Engineer: A tryptophan on one of the target's helices sits among several glutamates, facing a nanobody. The target is a phage replisome organiser N-terminal domain-containing protein from Bacillota.

Target sequence: MKMEKRNWSDSLFPDFEEGGMRDRNGRIYFYRLGLDFMSDETIEWLEEEDKSQIYAYFYLKLCLAFLRKDGLLQQNVGERKLPCSMEYIAHKTRVPVHIVKQGMVKLEHVGLIKKLEDGRYYIPTLLEHLGSECGAAKRMRRMRYRKKAGEG

Starting nanobody: QVQLVESGGGSVQAGGSLRLSCAASGYTDSIYFMAWFRQAPGKGDERVAVINPDTGYTNYADSVKGRFTISQDNAKNTVYLQMNSLKPEDTALYYCASSSSPLFNRRYLNWGQGTQVTVSS

Here is the predicted structure of the unmutated complex.
């Protein structure tokens, strides 16, 4: 199987505005968790191998921690773009490192994460669940709610 | 698009063995999982085995654990189902399916035509 062809060049994600969840352009980012997540076969397989549900939860934390990197598990050291250490992932996800080590193995085994040739991991489905919204989207929702009054 | 072709079905006495094959062709780089399903008379579809061709992960229905083995031939894009210790209740139309996403909400996008397995008591 091949990863989706994508230019993984590092585009700087905007920092969130102080005190808010918006980036510098007023855009918020979120993970779309669908109603069928709990019944997805892959999630059931992950939970079957581990009765505690810890690794399904770790997967969601991983998605959120790397949401603004489009699911690419990368850390920057100066200008270098490196694979994440298990300690870095533990810090970013607030998950104990021993759980991260086990979780990365389990997630890769069932196919929820994949390894690039350069050693970085990525989340294949992240872009399908990535949501964002800005002020223009709010205006459009308000316009739809008002129902357009006809002229003429 | 992905095409799936099954072969290897037939009739066998209880306790016997059969090996099914599912050959994949077309845009096979899009395959995340390959699975075997069966449909017995009077029952709904049952997924009996699944494999991740990339990592080797497998999962089995409880009804076939220890008797059936899913495997693959990396060079030929072929997945096998080795069925041992067959029982009359294993009589069904067996078909393979593939998914194109690691989170696929039980939607297998490509399906084979099926091959009949009949187990006589």
């Amino acid at each position: 199987m091949k990863m989706e062809k994508r230019n993984w060049s590092d585009s700087l994600f905007p920092d969130f505005e102080e005190g808010g969840m918006r980036d510098r352009n007023g855009r918020i980012y979120f993970y779309r968790l669908g109603l069928d997540f709990m019944s997805d076969e892959t999630i059931e397989w992950l939970e079957e191998e581990d009765k505690s549900q810890i690794y399904a939860y770790f997967y969601l934390k991983l998605c959120l921690a790397f949401l603004r990197k489009d699911g690419l598990l990368q850390q920057n050291v100066g200008e270098r773009k490196l694979p994440c250490s298990m300690e870095y992932i533990a810090h970013k996800t607030r998950v104990p490192v021993h759980i991260v080590k086990q979780g990365m193995v389990k997630l890769e085994h069932v196919g929820l994460i994949k390894k690039l040739e350069d050693g970085r991991y990525y989340i294949p489905t992240l872009l399908e669940h990535l949501g964002s919204e800005c002020g223009a989207a709010k205006r459009m929702r308000r316009m739809r709610y008002r129902k357009k009054a006809g002229e003429g | 698009q992905v095409q799936l072709v099954e072969s290897g079905g037939g009739s066998v006495q209880a306790g016997g063995s059969l090996r099914l094959s599912c050959a994949a062709s077309g845009y096979t780089d899009s395959i995340y999982f390959m699975a075997w399903f069966r449909q017995a008379p009077g029952k709904g579809d049952e997924r009996v085995a699944v494999i991740n061709p990339d990592t080797g992960y497998t999962n089995y229905a409880d009804s076939v654990k220890g008797r059936f083995t899913i495997s693959q031939d990396n060079a030929k894009n072929t997945v096998y189902l080795q069925m041992n210790s067959l029982k009359p209740e294993d009589t069904a139309l067996y078909y393979c399916a593939s998914s194109s996403s690691p989170l696929f909400n039980r939607r297998y996008l490509n399906w084979g035509q099926g091959t009949q397995v009949t187990v006589s008591s």

Analyst: That is target Trp45, numbering each chain sequentially. The binder's CDR1 and CDR2 loops gather around it, while CDR3 meets the target's acidic stretch from Asp36 to Glu44. All structures and effects on binding here are computed, not measured.

Engineer: What does the first trial, binder Tyr57→His/Leu103→Ala, do?

Analyst: It is predicted to bind far more weakly. Tyr57 in CDR2 rests against target Trp45, His109 and Val110, and Leu103 in CDR3 nestles among target Asp40, Ile43, Tyr59, Leu112 and Thr125. Both replacements offer less nonpolar surface, but their effects cannot be separated. The variant has no reliable placement, so its contacts are unknown.

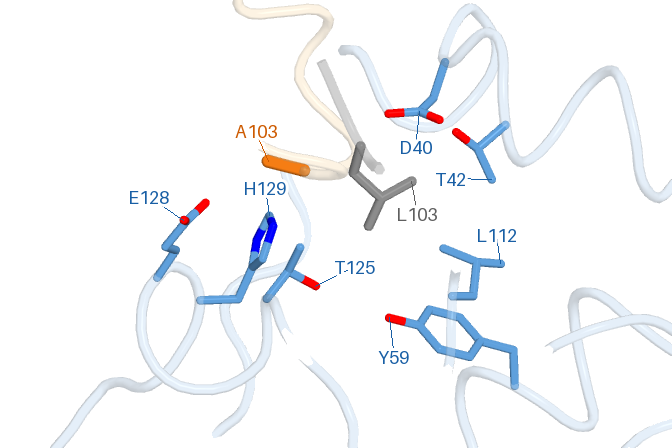
Leu103→Ala near target Tyr59, Leu112 and Thr125, with the old side chain gray, the new one orange and target residues blue. Only one of the repeated predictions is pictured each time, with dashes for its possible hydrogen bonds; the text counts only contacts that most of the models share.

Engineer: What about Ser101→Gly in CDR3?

Analyst: The modelled interaction gets much weaker. Ser101 only grazes target Thr125 and Glu128, so its contacts hardly explain this, and the variant's position is uncertain. Glycine may loosen the loop.

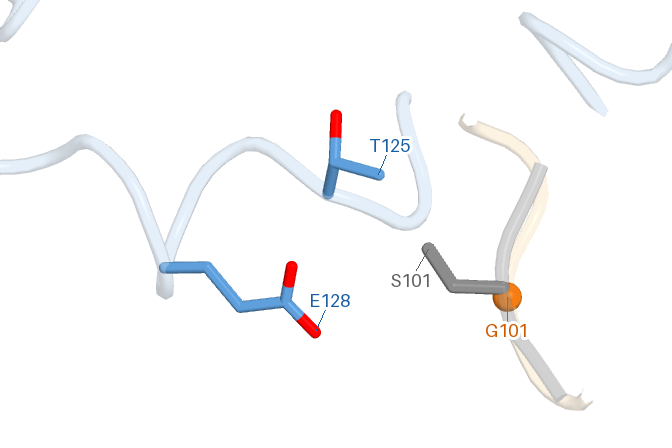
Ser101→Gly beside target Thr125 and Glu128.

Engineer: And Asn105→Ser, further along that loop?

Analyst: That is expected to be a weaker binder. Asn105 lies against target Asp36 and hydrogen-bonds to it, while its backbone bonds to target Asp40. The shorter serine may not reach Asp36, though no dependable model shows this.

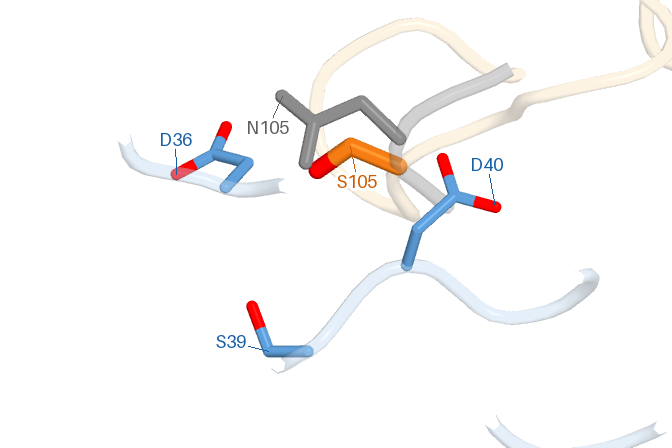
Asn105→Ser with target Asp36, Ser39 and Asp40.

Engineer: How does Phe33→Trp/Ser101→Ala fare?

Analyst: The pair is predicted to be very harmful. Phe33 in CDR1 leans on target Trp45, where a double ring might be too bulky. However, Ser101 also loses its hydroxyl, and the resulting geometry is unresolved, so neither substitution can be singled out.

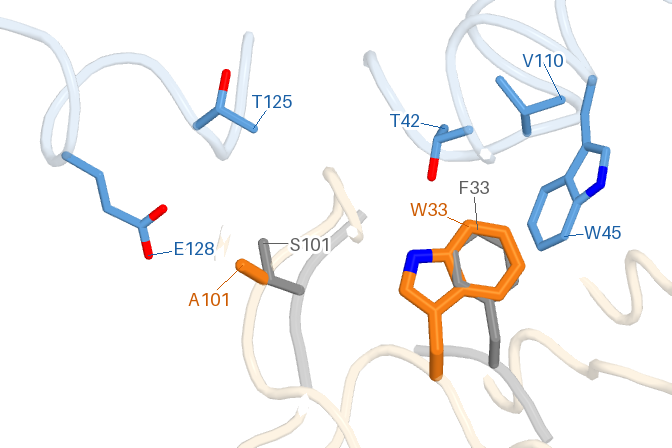
Phe33→Trp/Ser101→Ala with target Trp45, Val110, Thr125 and Glu128.

Engineer: Suppose CDR3 takes Phe104→Lys.

Analyst: Predicted binding becomes far weaker. Phe104 presses against target Glu41 and Trp45, and its backbone bonds to target Asp40. Lysine might seem suited to acidic neighbours, but it yields no convincing complex. The flat ring probably matters more here than added charge.

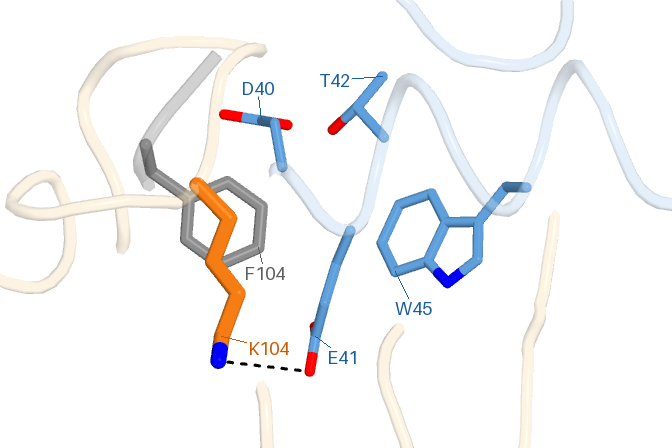
Phe104→Lys among target Asp40, Glu41 and Trp45.

Engineer: What happens with Ser101→Ile/Phe104→Ile?

Analyst: This is expected to be a much weaker binder, and its placement is unreliable. Isoleucine keeps position 104 nonpolar but lacks a flat face for target Trp45. Branching at either position could also strain CDR3.

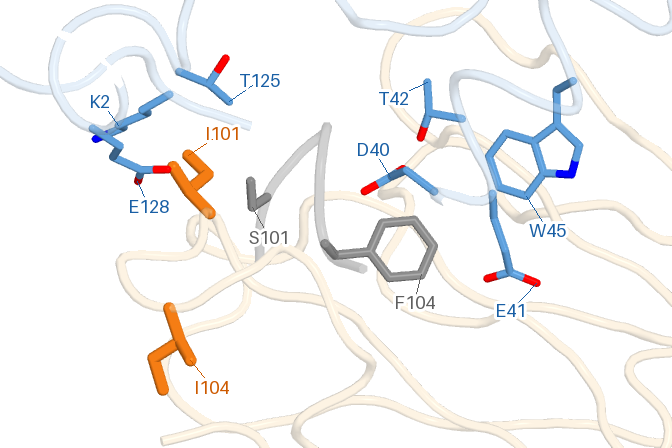
Ser101→Ile/Phe104→Ile laid onto the earlier design's pose, near target Glu41, Trp45, Thr125 and Glu128.

Engineer: And Asn59→Tyr in the binder's CDR2?

Analyst: The modelled interaction weakens sharply. Asn59 touches target Trp45 and hydrogen-bonds to target Glu48. A large ring may not fit where that small amide sits, although the new contacts cannot be established.

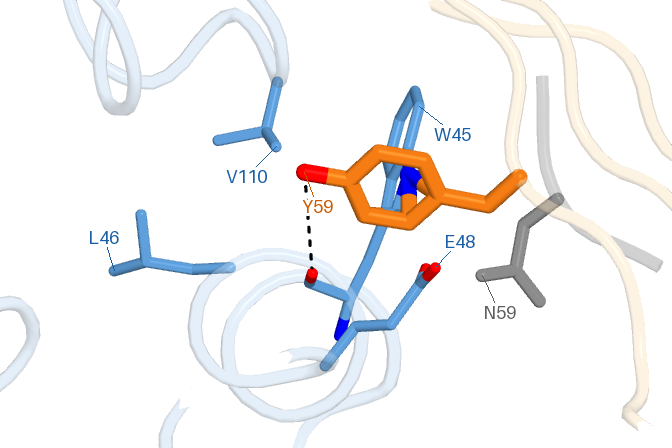
Asn59→Tyr near target Trp45 and Glu48.

Engineer: What comes of Leu103→Phe/Asn105→Gly?

Analyst: Together they are predicted to be highly harmful. Phenylalanine could crowd the leucine's niche by target Ile43 and Leu112, while glycine removes the amide that bonds to target Asp36. With no trustworthy structure, either remains a candidate.

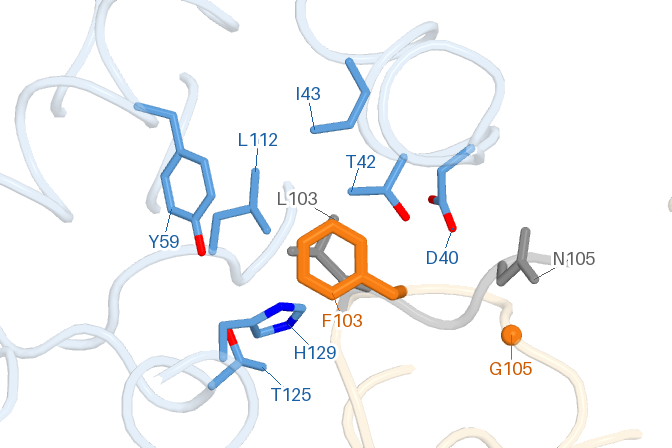
Leu103→Phe/Asn105→Gly with target Ile43, Tyr59, Leu112 and Thr125.

Engineer: How about Phe33→Thr on its own?

Analyst: It is predicted to bind much more weakly. The prediction settles on no clear arrangement, but a short, branched threonine presumably cannot cover target Trp45 as the ring does.

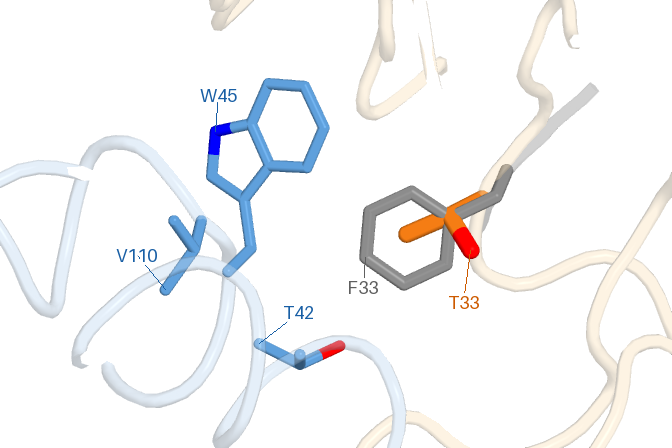
Phe33→Thr beside target Thr42, Trp45 and Val110.

Engineer: And Phe33→Tyr?

Analyst: Here too the modelled interaction gets far weaker. Tyrosine keeps the ring that meets target Trp45 and adds only a hydroxyl. That suggests little room beyond the ring's tip, though the variant's placement is too uncertain to show a clash.

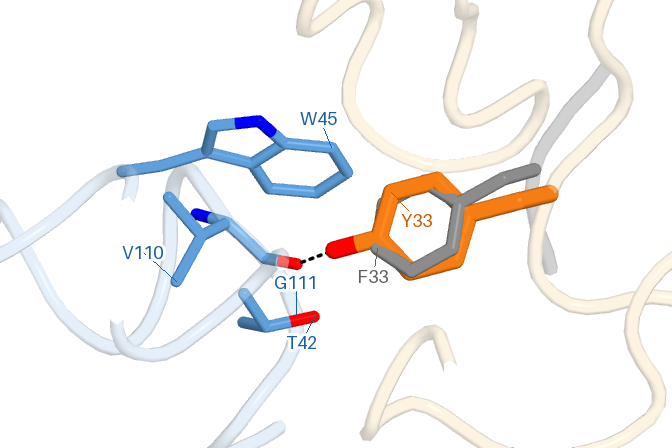
Phe33→Tyr near target Trp45, Val110 and Gly111.

Engineer: What does Tyr108→Leu do in CDR3?

Analyst: A much weaker binder is expected. Tyr108 hydrogen-bonds to target Glu41, which leucine's side chain cannot do. No reliable complex emerges, but a purely nonpolar group plausibly suits this acidic surface poorly.

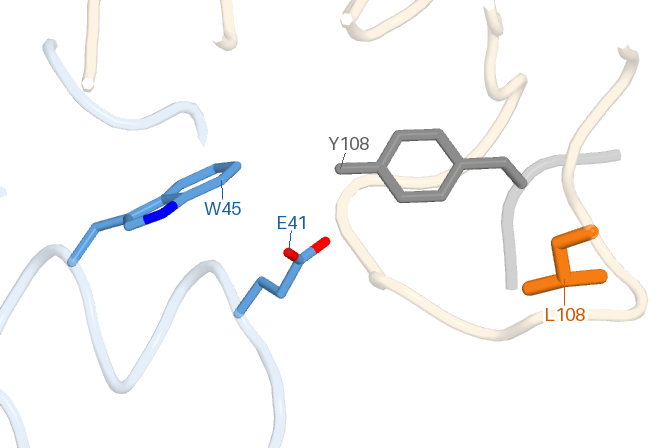
Tyr108→Leu laid onto the earlier design's pose, with target Glu41 and Trp45.

Engineer: Take Asp54→Asn/Asn105→Arg.

Analyst: The combination is predicted to be very harmful. Asp54 in CDR2 forms a salt bridge with target Lys114, and asparagine gives up the necessary charge. Arginine could in principle pair with target Asp36, but may be too long. The unresolved structure cannot separate these possibilities.

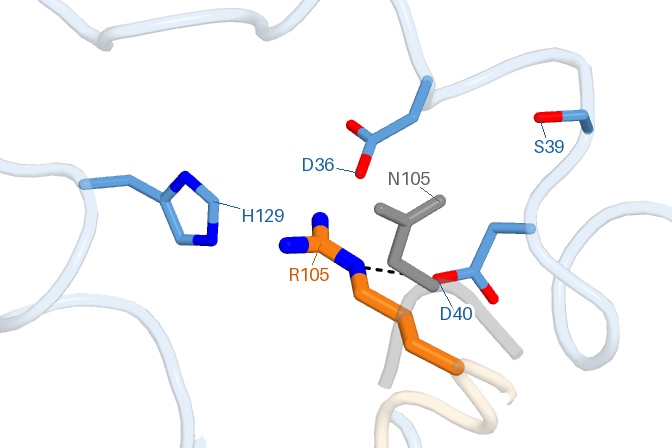
Asn105→Arg near target Asp36, Ser39 and Asp40.

Engineer: What about Leu103→Phe/Arg106→Asn?

Analyst: It is predicted to bind more weakly, with no dependable placement. Arg106 forms salt bridges with target Glu41 and Glu44 and bonds to the backbone of target Ser39. Asparagine lacks its charge and reach, but the bulkier residue at 103 may also contribute.

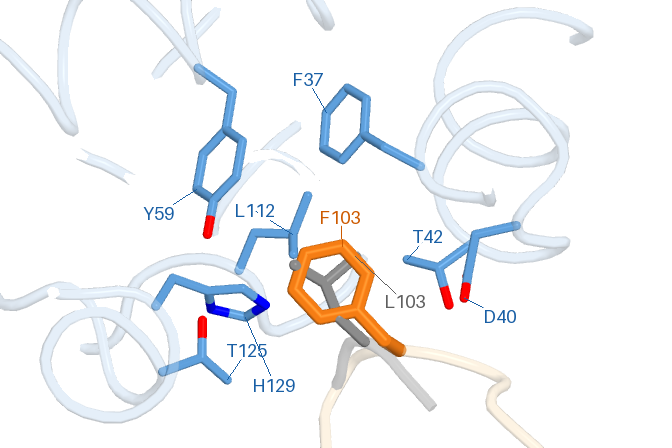
Leu103→Phe among target Tyr59, Leu112 and Thr125.

Engineer: And Gly56→Arg in CDR2?

Analyst: The modelled interaction gets weaker. Gly56 merely brushes target His109, and the arginine's contacts are uncertain, so the interface offers little explanation. The loop may need a backbone shape that glycine adopts easily.

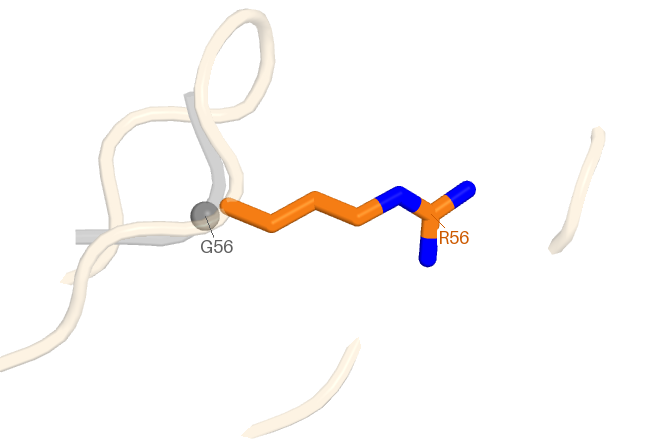
Gly56→Arg, with no target residue close enough to be drawn.

Engineer: How does Tyr32→Asn/Tyr108→Lys fare?

Analyst: It is predicted to bind more tightly and becomes the best design so far. In CDR1, Tyr32 lay against target Lys114 and Pro124, whereas Asn32 hydrogen-bonds to Lys114. Position 108 loses its bond to target Glu41, and the lysine just skims target Asp36, though its charge may suit the acidic surroundings.

Elsewhere, binder Arg47 gains a salt bridge to target Glu48, Asn52 bonds to the backbone of target His109, and Tyr57 bonds to target Glu49. Binder Thr55 loses its packing on His109, Tyr57 its contact with Val110, and Asn59 its bond to Glu48. The benefit may come from this wider resettling, and neither substitution alone can be credited.

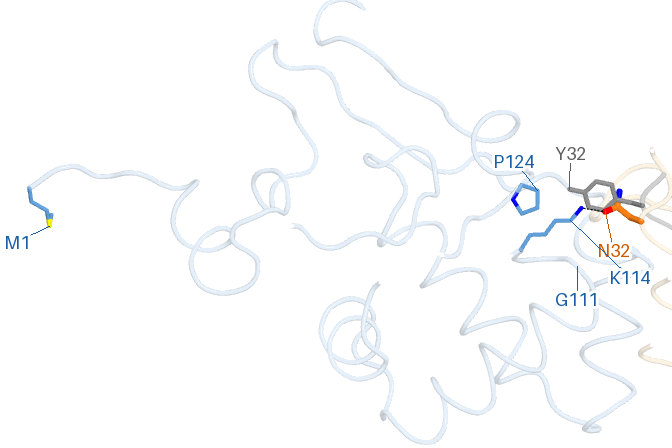
Tyr32→Asn beside target Lys114 and Pro124.

Engineer: With both carried forward, what does Asn52→Ser do in CDR2?

Analyst: It is expected to be a far weaker binder than the best design so far. Serine may be too short to keep Asn52's hydrogen bond to the backbone of target His109, although the variant cannot be placed reliably.

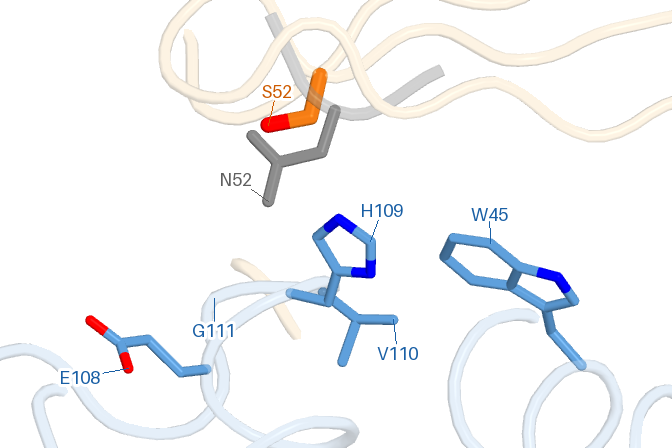
Asn52→Ser near target Trp45, His109 and Val110.

Engineer: And Phe33→His, on the design with Asn32 and Lys108?

Analyst: The modelled interaction gets stronger, making this the best design so far. Histidine still rests on target Trp45 and adds a hydrogen bond to the backbone of target Val110. A compact polar ring seems to supply packing that threonine cannot, without the length of tyrosine or tryptophan, though those were tried in the starting design.

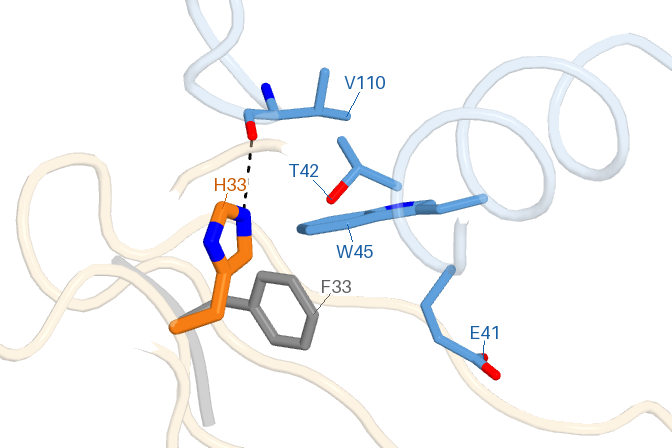
Phe33→His with target Trp45 and Val110.

Engineer: From that design, what about His33→Gly?

Analyst: That is predicted to be very harmful. Glycine has no side chain to cover target Trp45 or bond to target Val110, and no credible arrangement emerges. This fits the need for a compact ring, and His33 stays.

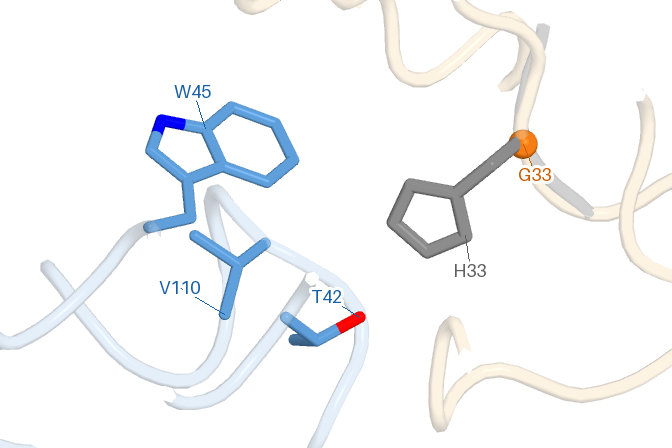
His33→Gly beside target Thr42, Trp45 and Val110.

Engineer: Which design is best overall?

Analyst: The one carrying Tyr32→Asn/Phe33→His/Tyr108→Lys. It is predicted to bind far more tightly than the start, although its modelled interface is only moderately confident.

Final nanobody: QVQLVESGGGSVQAGGSLRLSCAASGYTDSINHMAWFRQAPGKGDERVAVINPDTGYTNYADSVKGRFTISQDNAKNTVYLQMNSLKPEDTALYYCASSSSPLFNRRKLNWGQGTQVTVSS

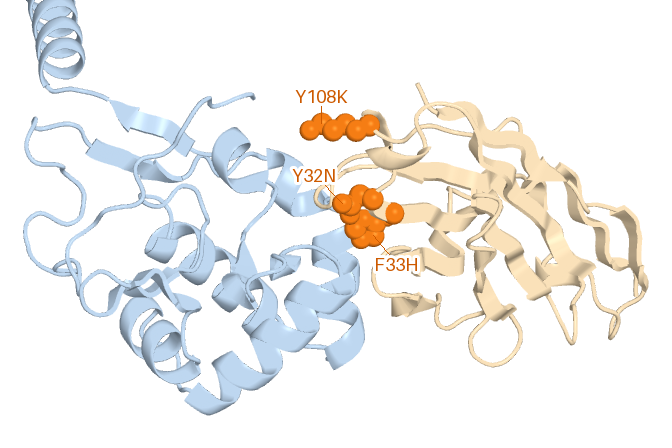
The whole final complex, with the target pale blue, the binder pale orange and side chains that differ from the start as orange spheres.

Engineer: So what does this target want from a binder?

Analyst: The predictions favor close-fitting cover for target Trp45, supplied by binder His33, Val50, Tyr57 and Asn59. Position 33 does best with a small ring that can also hydrogen-bond. Binder Asn52 and Thr55 offer polar groups to the backbone of target His109, and Asp54 offers a negative charge to target Lys114.

In CDR3, they favor keeping Pro102 and Leu103 against the patch around target Thr125, a ring at 104 and an amide at 105. Positive charges complement the acidic face: in the final model, binder Arg47 pairs with target Glu41 and Glu48, Arg106 with Glu41, and Lys108 with Asp36. Support for positions 32, 54, 57, 103 and 106 comes only from paired substitutions and modelled contacts.

The predictions argue against tyrosine, threonine or glycine at 33, serine at 52 or 105, tyrosine at 59 and leucine at 108. Positive charge is not welcome everywhere, as Lys104 and Arg56 suggest. Gly56 and Ser101 also look worth keeping, despite how little they touch the target.